# Sequential substitutions in a nanobody against a Bacteroidota/Chlorobiota transcriptional regulator

The target is a transcriptional regulator from the Bacteroidota/Chlorobiota group, possibly one domain of the full protein.

Target sequence: MKRLDAHELQKATRRAWDEFSGTQQELADLLELDRSVISRAIRSAGRKHAAVQARVISYVREVPVERRSTYMGRQVSHEWIIDP

Starting nanobody (VHH), numbered sequentially along the chain: QVQLVESGGGSVQAGGSLRLSCAASGSIVSLNIMGWYRQAPGKQRELVAAILRSGNTVYADFVKGRFTISRDNAKNTVYLQMNSLKPEDTAVYYCKAVKMPYGVSASDVHYWGQGTQVTVSS

The two are predicted to dock like this:
Amino acid sequence: MKRLDAHELQKATRRAWDEFSGTQQELADLLELDRSVISRAIRSAGRKHAAVQARVISYVREVPVERRSTYMGRQVSHEWIIDP
Amino acid sequence: QVQLVESGGGSVQAGGSLRLSCAASGSIVSLNIMGWYRQAPGKQRELVAAILRSGNTVYADFVKGRFTISRDNAKNTVYLQMNSLKPEDTAVYYCKAVKMPYGVSASDVHYWGQGTQVTVSS
Repeated sequence: MKRLDAHELQKATRRAWDEFSGTQQELADLLELDRSVISRAIRSAGRKHAAVQARVISYVREVPVERRSTYMGRQVSHEWIIDP
Repeated sequence: QVQLVESGGGSVQAGGSLRLSCAASGSIVSLNIMGWYRQAPGKQRELVAAILRSGNTVYADFVKGRFTISRDNAKNTVYLQMNSLKPEDTAVYYCKAVKMPYGVSASDVHYWGQGTQVTVSS
């Protein structure tokens, strides 16, 4: 079971987008998000995009995407697992 | 669990109309999206139309106003009215439903019907 960091999650989002047979506007409408939010999630890595990225991957590939968080003092790290 | 039962497919001449129905049963209270995809031989399955719980609709560009999706919440049924049918609309049409639980993880559950054949002859 591969654990993805934020950069790997963005790459997985790009691949899921490439598999989607509709327009970016159609995907945005289905997920009830602005198209610009989808566009940024496809292109950019970072925690602020990760929820949208997980939703895109889960919708297109029809599998769950879990976030797993590790807390170490005041710091937190996140990893993602596709189809756990 | 959710089960989807499709009906209304068949054969028509070009220019004709068909109405597809998809009745959902089971744990259906939280279905966020219901809609229709189609797949012709040798092609990818593609979105035709979807309707959200809110009533908002999504149509593929190729529909061009010829199809109308609607939802009867009391019967948990989605309909696709297909007018001005063309031979290129020939495909298996699949009902789809999506349940979208809330959370930090994306745990969407996708349900598919078995498909109904639509054949449009010239």

All structures and effects described here are computed: each effect reflects how a structure prediction model judges the interface, and none has been confirmed by experiment.

## S54H/K96N

The first mutant changes two loops of the starting nanobody, which serves as the initial reference. S54, in CDR2, lies near the target's E32 with little real contact. K96, in CDR3, forms a salt bridge with the target's E62. The double mutant is predicted to be strongly destabilizing for binding, and the reference is unchanged. The model no longer places either new side chain reliably, so no replacement contacts can be read. Asparagine carries no charge and cannot restore the lysine's salt bridge, which may contribute, but the share of S54H is unknown.

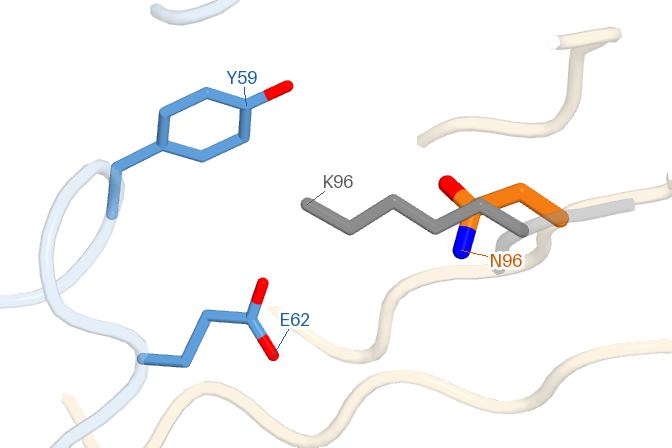
Close-up of K96N, with the old side chain in gray, the new one in orange and the target's Y59 and E62 in blue. These views use one predicted model apiece and draw its polar contacts as dashes; the text counts only contacts that most of the models share.

## L52V

L52 sits in CDR2 and packs against the target's E32. The substitution keeps a hydrophobic side chain but shortens it. L52V is predicted to leave the nanobody a stronger binder, and it becomes the new reference. V52 packs on the target's L30 as well as E32. Nearby, I33 now also packs on the target's Y59, S54 hydrogen-bonds to E32, and M100 reaches L31. A plausible reading is that the smaller side chain lets this region settle more closely on the target.

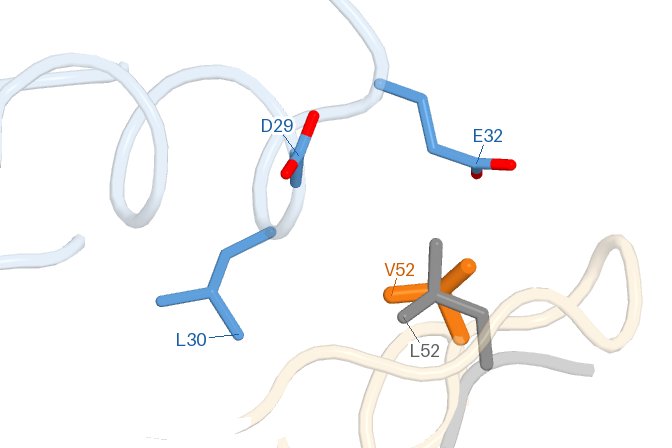
Close-up of L52V, with the target's D29, L30 and E32.

## H110N

H110, near the end of CDR3, packs on the target's Y59 and E62, and its side chain hydrogen-bonds to the backbone of S58. Asparagine is smaller and has no aromatic ring. This is probably a worse binder, so H110 stays in the reference. N110 packs only on E62. D108 gains a backbone hydrogen bond to S58, but M100 loses its packing on Y59, and P101 and A106 each lose a backbone hydrogen bond to the target. The likely cost is the contact that histidine makes beyond E62.

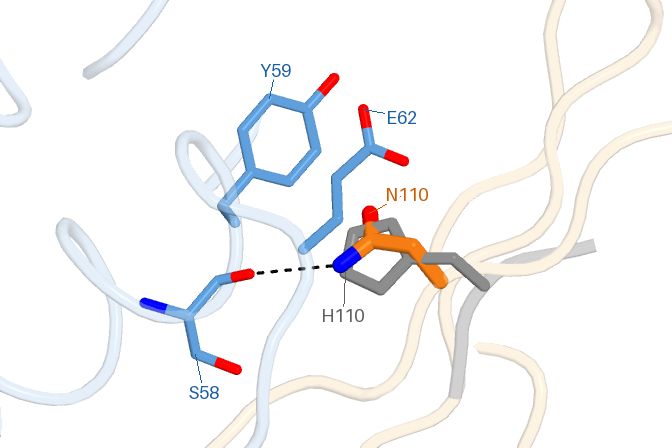
Close-up of H110N, with the target's S58, Y59 and E62.

## D108Q

D108, in CDR3, packs on the target's R55 and forms a salt bridge with it. Glutamine is longer and uncharged. The mutant likely ranks far below the reference as a binder, and D108 is retained. Q108 packs on S58, and its side chain hydrogen-bonds to the backbone of R55. Meanwhile M100 loses its packing on L31, R55 and Y59. The simplest inference is that, in this background, a neutral hydrogen bond does not make up for the lost charge pairing and the displaced methionine.

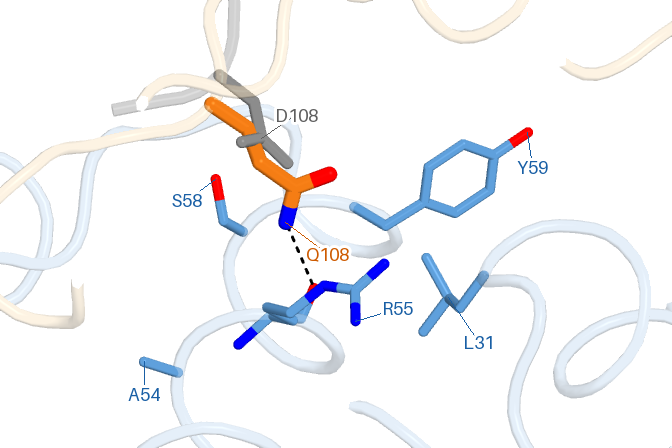
Close-up of D108Q, with the target's L31, A54, R55, S58 and Y59.

## M100L

M100 extends from CDR3 to pack on the target's L31, R55 and Y59. Leucine is also hydrophobic, but shorter and branched. The substitution is predicted to be destabilizing for binding, and M100 remains. L100 keeps only the packing on R55. D108 picks up new contacts with S58, while Y37 loses its hydrogen bond to the target's Y59, and V58 and A106 each lose some packing. Leucine's shorter reach probably explains the contacts lost at position 100 itself.

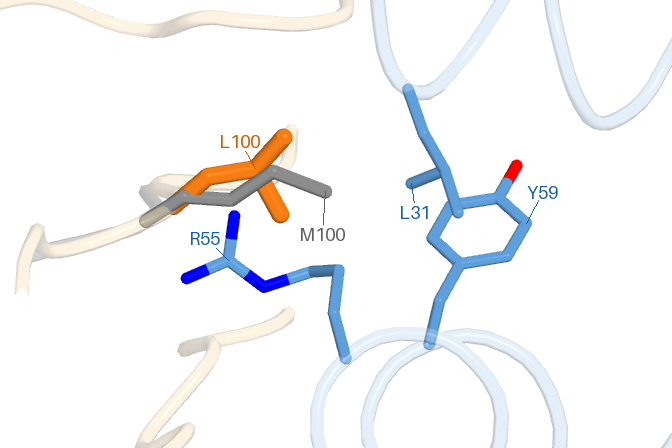
Close-up of M100L, with the target's L31, R55 and Y59.

## I33W/S54K

I33, in CDR1, packs on the target's L30 and Y59, while S54 in CDR2 hydrogen-bonds to E32. This mutant places a large aromatic side chain at the first position and a positive charge at the second. It is predicted to leave the nanobody a much weaker binder, and neither substitution is carried forward. The interface cannot be modelled with confidence, so the fate of both residues is unclear. Tryptophan may be too bulky for the space isoleucine fills, but the pair does not separate its effect from that of lysine.

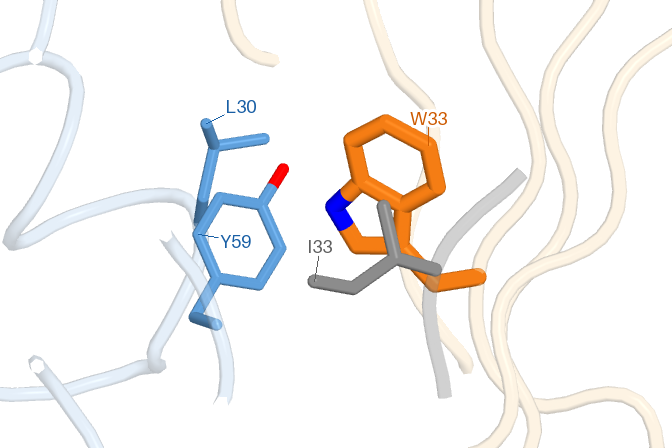
Close-up of I33W, with the target's L30 and Y59.

## M100L/D108Q

Here two CDR3 residues that meet the target's R55 change together. M100 also packs on L31 and Y59, and D108 supplies the salt bridge to R55. The double mutant is probably a far worse binder, and the reference stands. No reliable arrangement emerges for either new side chain. Each substitution is also unfavorable alone in this background, which suggests that neither compensates for the other.

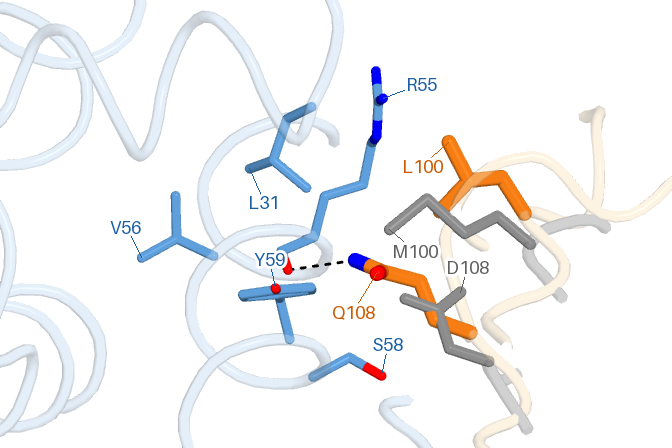
Close-up of M100L/D108Q, with the target's L31, R55, V56, S58 and Y59.

## D108Q/H110N

This pair replaces D108, with its salt bridge to the target's R55, and H110, which packs on Y59 and E62 and hydrogen-bonds to the backbone of S58. Both new side chains are neutral amides. The mutant likely ranks far below the reference as a binder, so D108 and H110 remain. The predicted placement is too uncertain to show what the amides touch. As both substitutions are also unfavorable separately, loss of the original charged and aromatic contacts is a reasonable inference.

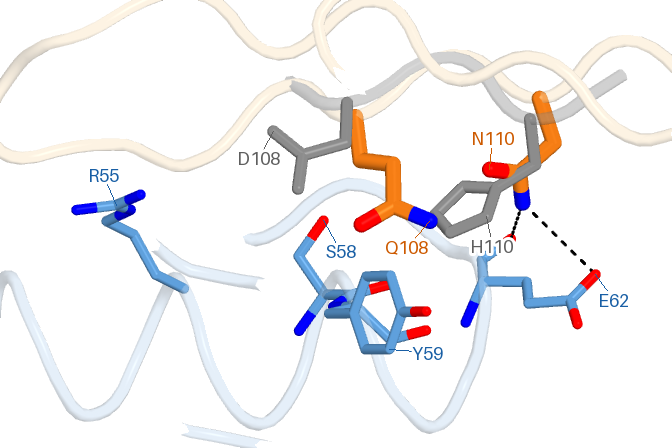
Close-up of D108Q/H110N, with the target's R55, S58, Y59 and E62.

## P101Y/D108Q

P101 makes a backbone hydrogen bond to the target's R55, and D108 again holds its salt bridge to the same residue. The mutant introduces a large aromatic side chain at 101 together with glutamine at 108. It is predicted to be strongly stabilizing for binding, and both substitutions enter the reference. Q108 packs on S58 and E62 and hydrogen-bonds to both the side chain and the backbone of S58. Y101 has no lasting target contact of its own. In CDR2, S54 and N56 gain hydrogen bonds to E32 and D29. Since D108Q alone is unfavorable in the earlier background, the benefit appears to depend on the combination; Y101 may act by reshaping the loop, though P101Y is not tested alone.

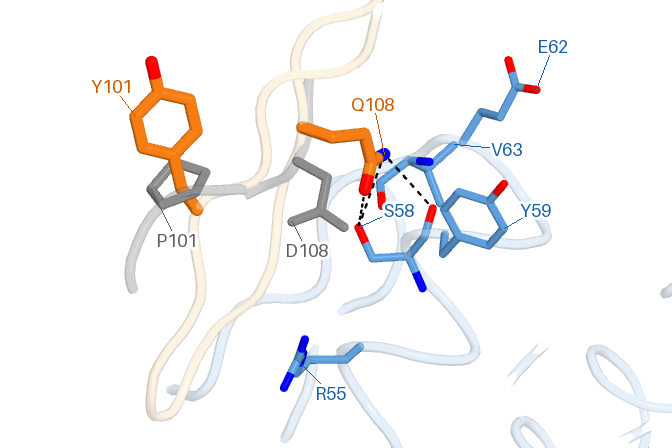
Close-up of P101Y/D108Q, with the target's R55, S58, Y59, E62 and V63.

## R53T

R53, in CDR2, lies near the target's E32 without forming a substantial contact. Threonine is shorter and uncharged. R53T is predicted to leave the nanobody an equally good binder, and the reference keeps R53. T53 has the same marginal proximity to E32. The arginine forms no salt bridge here, so there is probably little to lose by removing its charge.

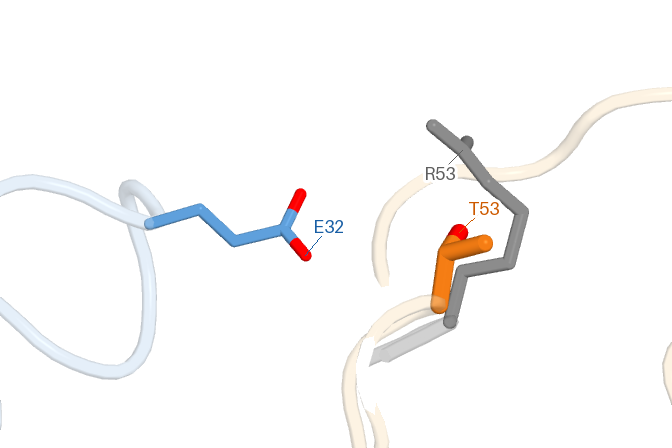
Close-up of R53T, with the target's E32.

## V104W

V104, in CDR3, packs on the target's R67. The substitution swaps a small hydrophobic side chain for a very large aromatic one. This is probably a far worse binder, and V104 is kept. W104 still packs on R67, and no other contact is seen to change, so the contacts do not explain the size of the loss. Tryptophan's bulk may strain the loop, but that is only a possibility.

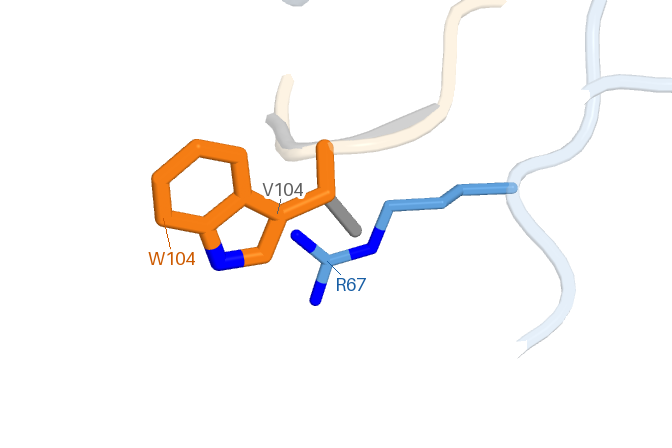
Close-up of V104W, with the target's R67.

## Y59F/S105E

The binder's own Y59, in CDR2, sits at the margin of the target's E26. S105, in CDR3, packs on the target's E66, and its side chain hydrogen-bonds to the backbone of R67. The double mutant likely ranks far below the reference as a binder, and neither substitution is retained. F59 makes no stable target contact. E105 still packs on E66 but loses the bond to R67, while Q108 loses its contacts with S58. Placing one negative charge beside another is a likely penalty, although the pair leaves the contribution of Y59F unresolved.

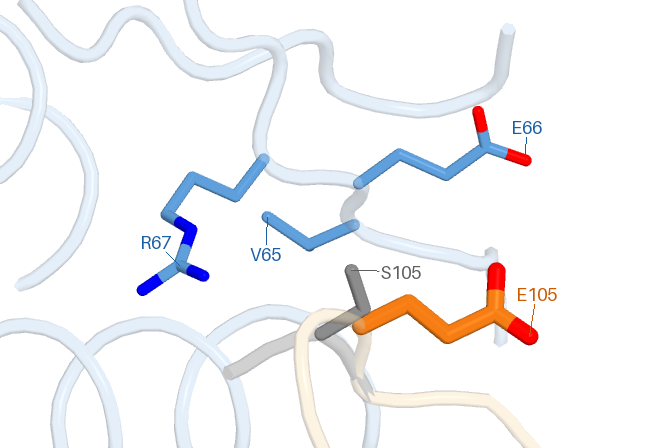
Close-up of S105E, with the target's V65, E66 and R67.

## S54T

In the current reference, S54 hydrogen-bonds to the target's E32 through both its side chain and its backbone. Threonine keeps the hydroxyl and adds a methyl group. The substitution is predicted to be destabilizing for binding, and S54 stays. T54 retains the side-chain bond but loses the backbone one. N56 also loses its hydrogen bond to the backbone of D29, and Q108 its packing on S58. The extra methyl may be enough to disturb this close-fitting part of CDR2.

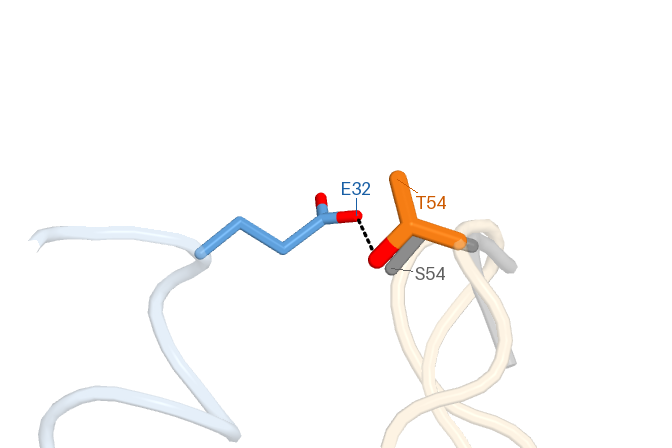
Close-up of S54T, with the target's E32.

## V52H

V52, carried forward from the earlier L52V mutant, packs on the target's L30 and E32. Histidine is larger and polar. V52H is predicted to leave the nanobody a much weaker binder, and valine is retained. H52 gains a hydrogen bond to E32 but gives up the packing on L30. S54 and N56 also lose hydrogen bonds to the target. The new polar contact apparently does not repay the loss of a compact hydrophobic one.

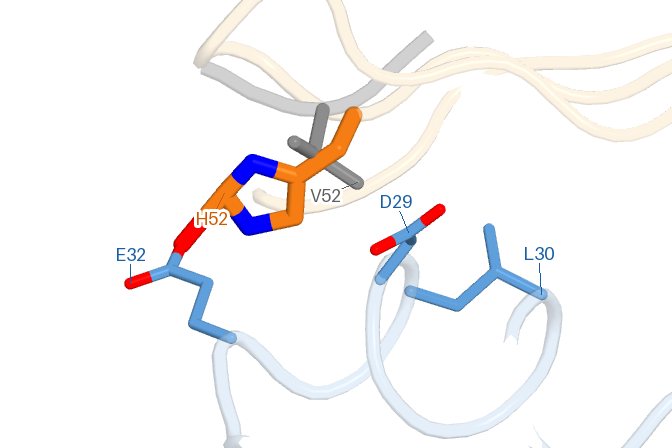
Close-up of V52H, with the target's D29, L30 and E32.

## I33P

I33 packs on the target's L30 and Y59 from CDR1. Proline is smaller and restricts the backbone. This is probably a far worse binder, and I33 remains. P33 touches the same two target residues, but the whole nanobody shifts on the surface. N32, Y37 and V58 gain contacts, whereas N56 loses its contacts with D29 and M100 its packing on L31. Proline's rigidity may alter the loop enough to cause the shift.

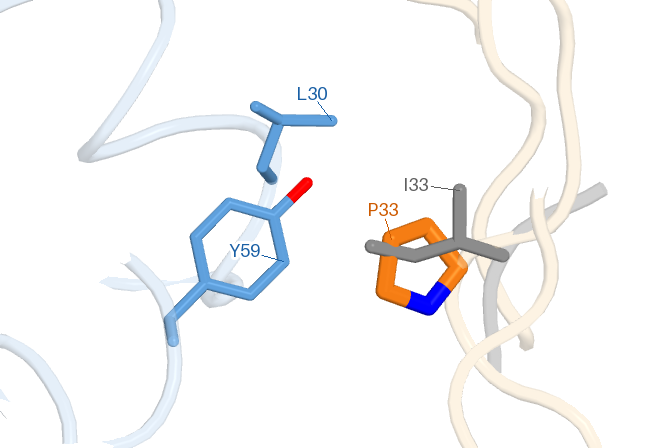
Close-up of I33P, with the target's L30 and Y59.

## V104E/S107V

V104 packs on the target's R67, and S107, also in CDR3, packs on P64. One substitution adds a negative charge and the other replaces a small polar side chain with a hydrophobic one. The double mutant likely ranks far below the reference as a binder, so both original residues stay. E104 forms a salt bridge with R67 while still packing on it, but V107 has no steady target contact. S54 and N56 lose hydrogen bonds in CDR2. The loss of the P64 contact may matter, but this pair cannot assign the effect.

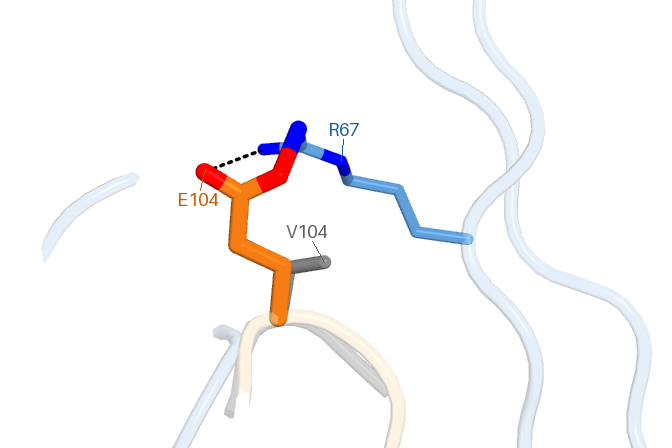
Close-up of V104E, with the target's R67.

## H110N with Y101 and Q108

This substitution returns in a changed setting. With Y101 and Q108 present, H110 packs only on the target's E62. H110N is now predicted to be stabilizing for binding, and N110 joins the reference. Its side chain hydrogen-bonds to E62. Q108 gives up its contacts with S58 and packs on the target's Y59 instead. Histidine has fewer contacts to lose in this background, which may be why the smaller amide is now favored.

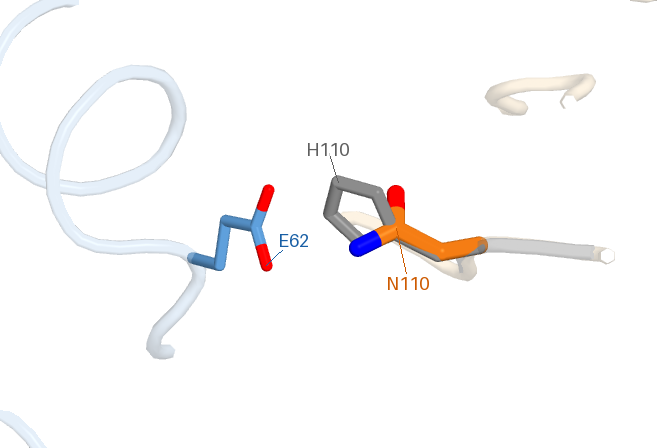
Close-up of H110N in the Y101/Q108 background, with the target's E62.

## V104E

With N110 in place, V104 still packs on the target's R67. Glutamate is now tested there by itself. It is predicted to leave the nanobody an equally good binder, and the reference keeps V104. E104 retains the packing and adds a salt bridge with R67. Opposite charges suit each other here, but any gain may be offset by the cost of burying or ordering a charged side chain.

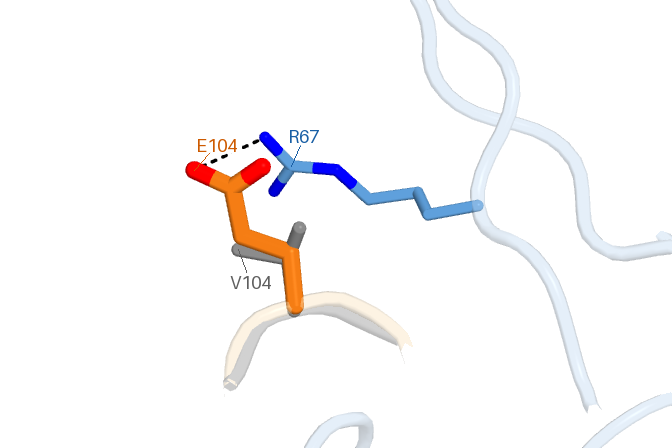
Close-up of V104E, with the target's R67.

## Final design

The best design carries L52V, P101Y, D108Q and H110N, and is predicted to be a far stronger binder than the starting nanobody.

Final nanobody: QVQLVESGGGSVQAGGSLRLSCAASGSIVSLNIMGWYRQAPGKQRELVAAIVRSGNTVYADFVKGRFTISRDNAKNTVYLQMNSLKPEDTAVYYCKAVKMYYGVSASQVNYWGQGTQVTVSS

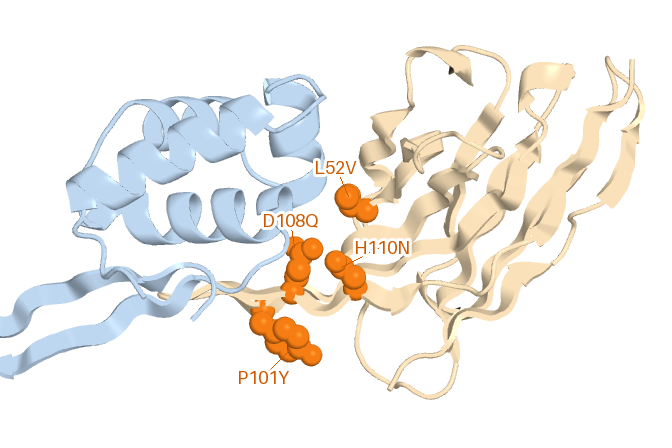
The whole final complex, with the target in pale blue, the binder in pale orange and the side chains that differ from the start as orange spheres.

## What this target wants from a binder

The predictions favor compact hydrophobic side chains against the target's L30: isoleucine at 33 and valine at 52, with V58 packing alongside. Proline at 33 and histidine at 52 are disfavored; tryptophan at 33 is doubtful, having been tried only with S54K. Next to this patch, small polar residues suit the acidic D29 and E32. Serine at 54 is preferred to threonine, and N56 reaches the backbone of D29.

In CDR3, methionine at 100 is favored over leucine for its reach to L31 and Y59. K96 offers a positive charge to E62, though its replacement was tested only alongside S54H. Around E66 and R67, S105 fits well, and a negative charge there looks risky, with the caveat that S105E came with Y59F. Position 104 accepts valine or glutamate beside R67, but not tryptophan. S107 is best left alone, although S107V was never isolated.

The broadest lesson is that context matters. Glutamine at 108 is favored only in the company of Y101, and asparagine at 110 only once both are present. Single results at these positions should not be carried into another background without testing them again.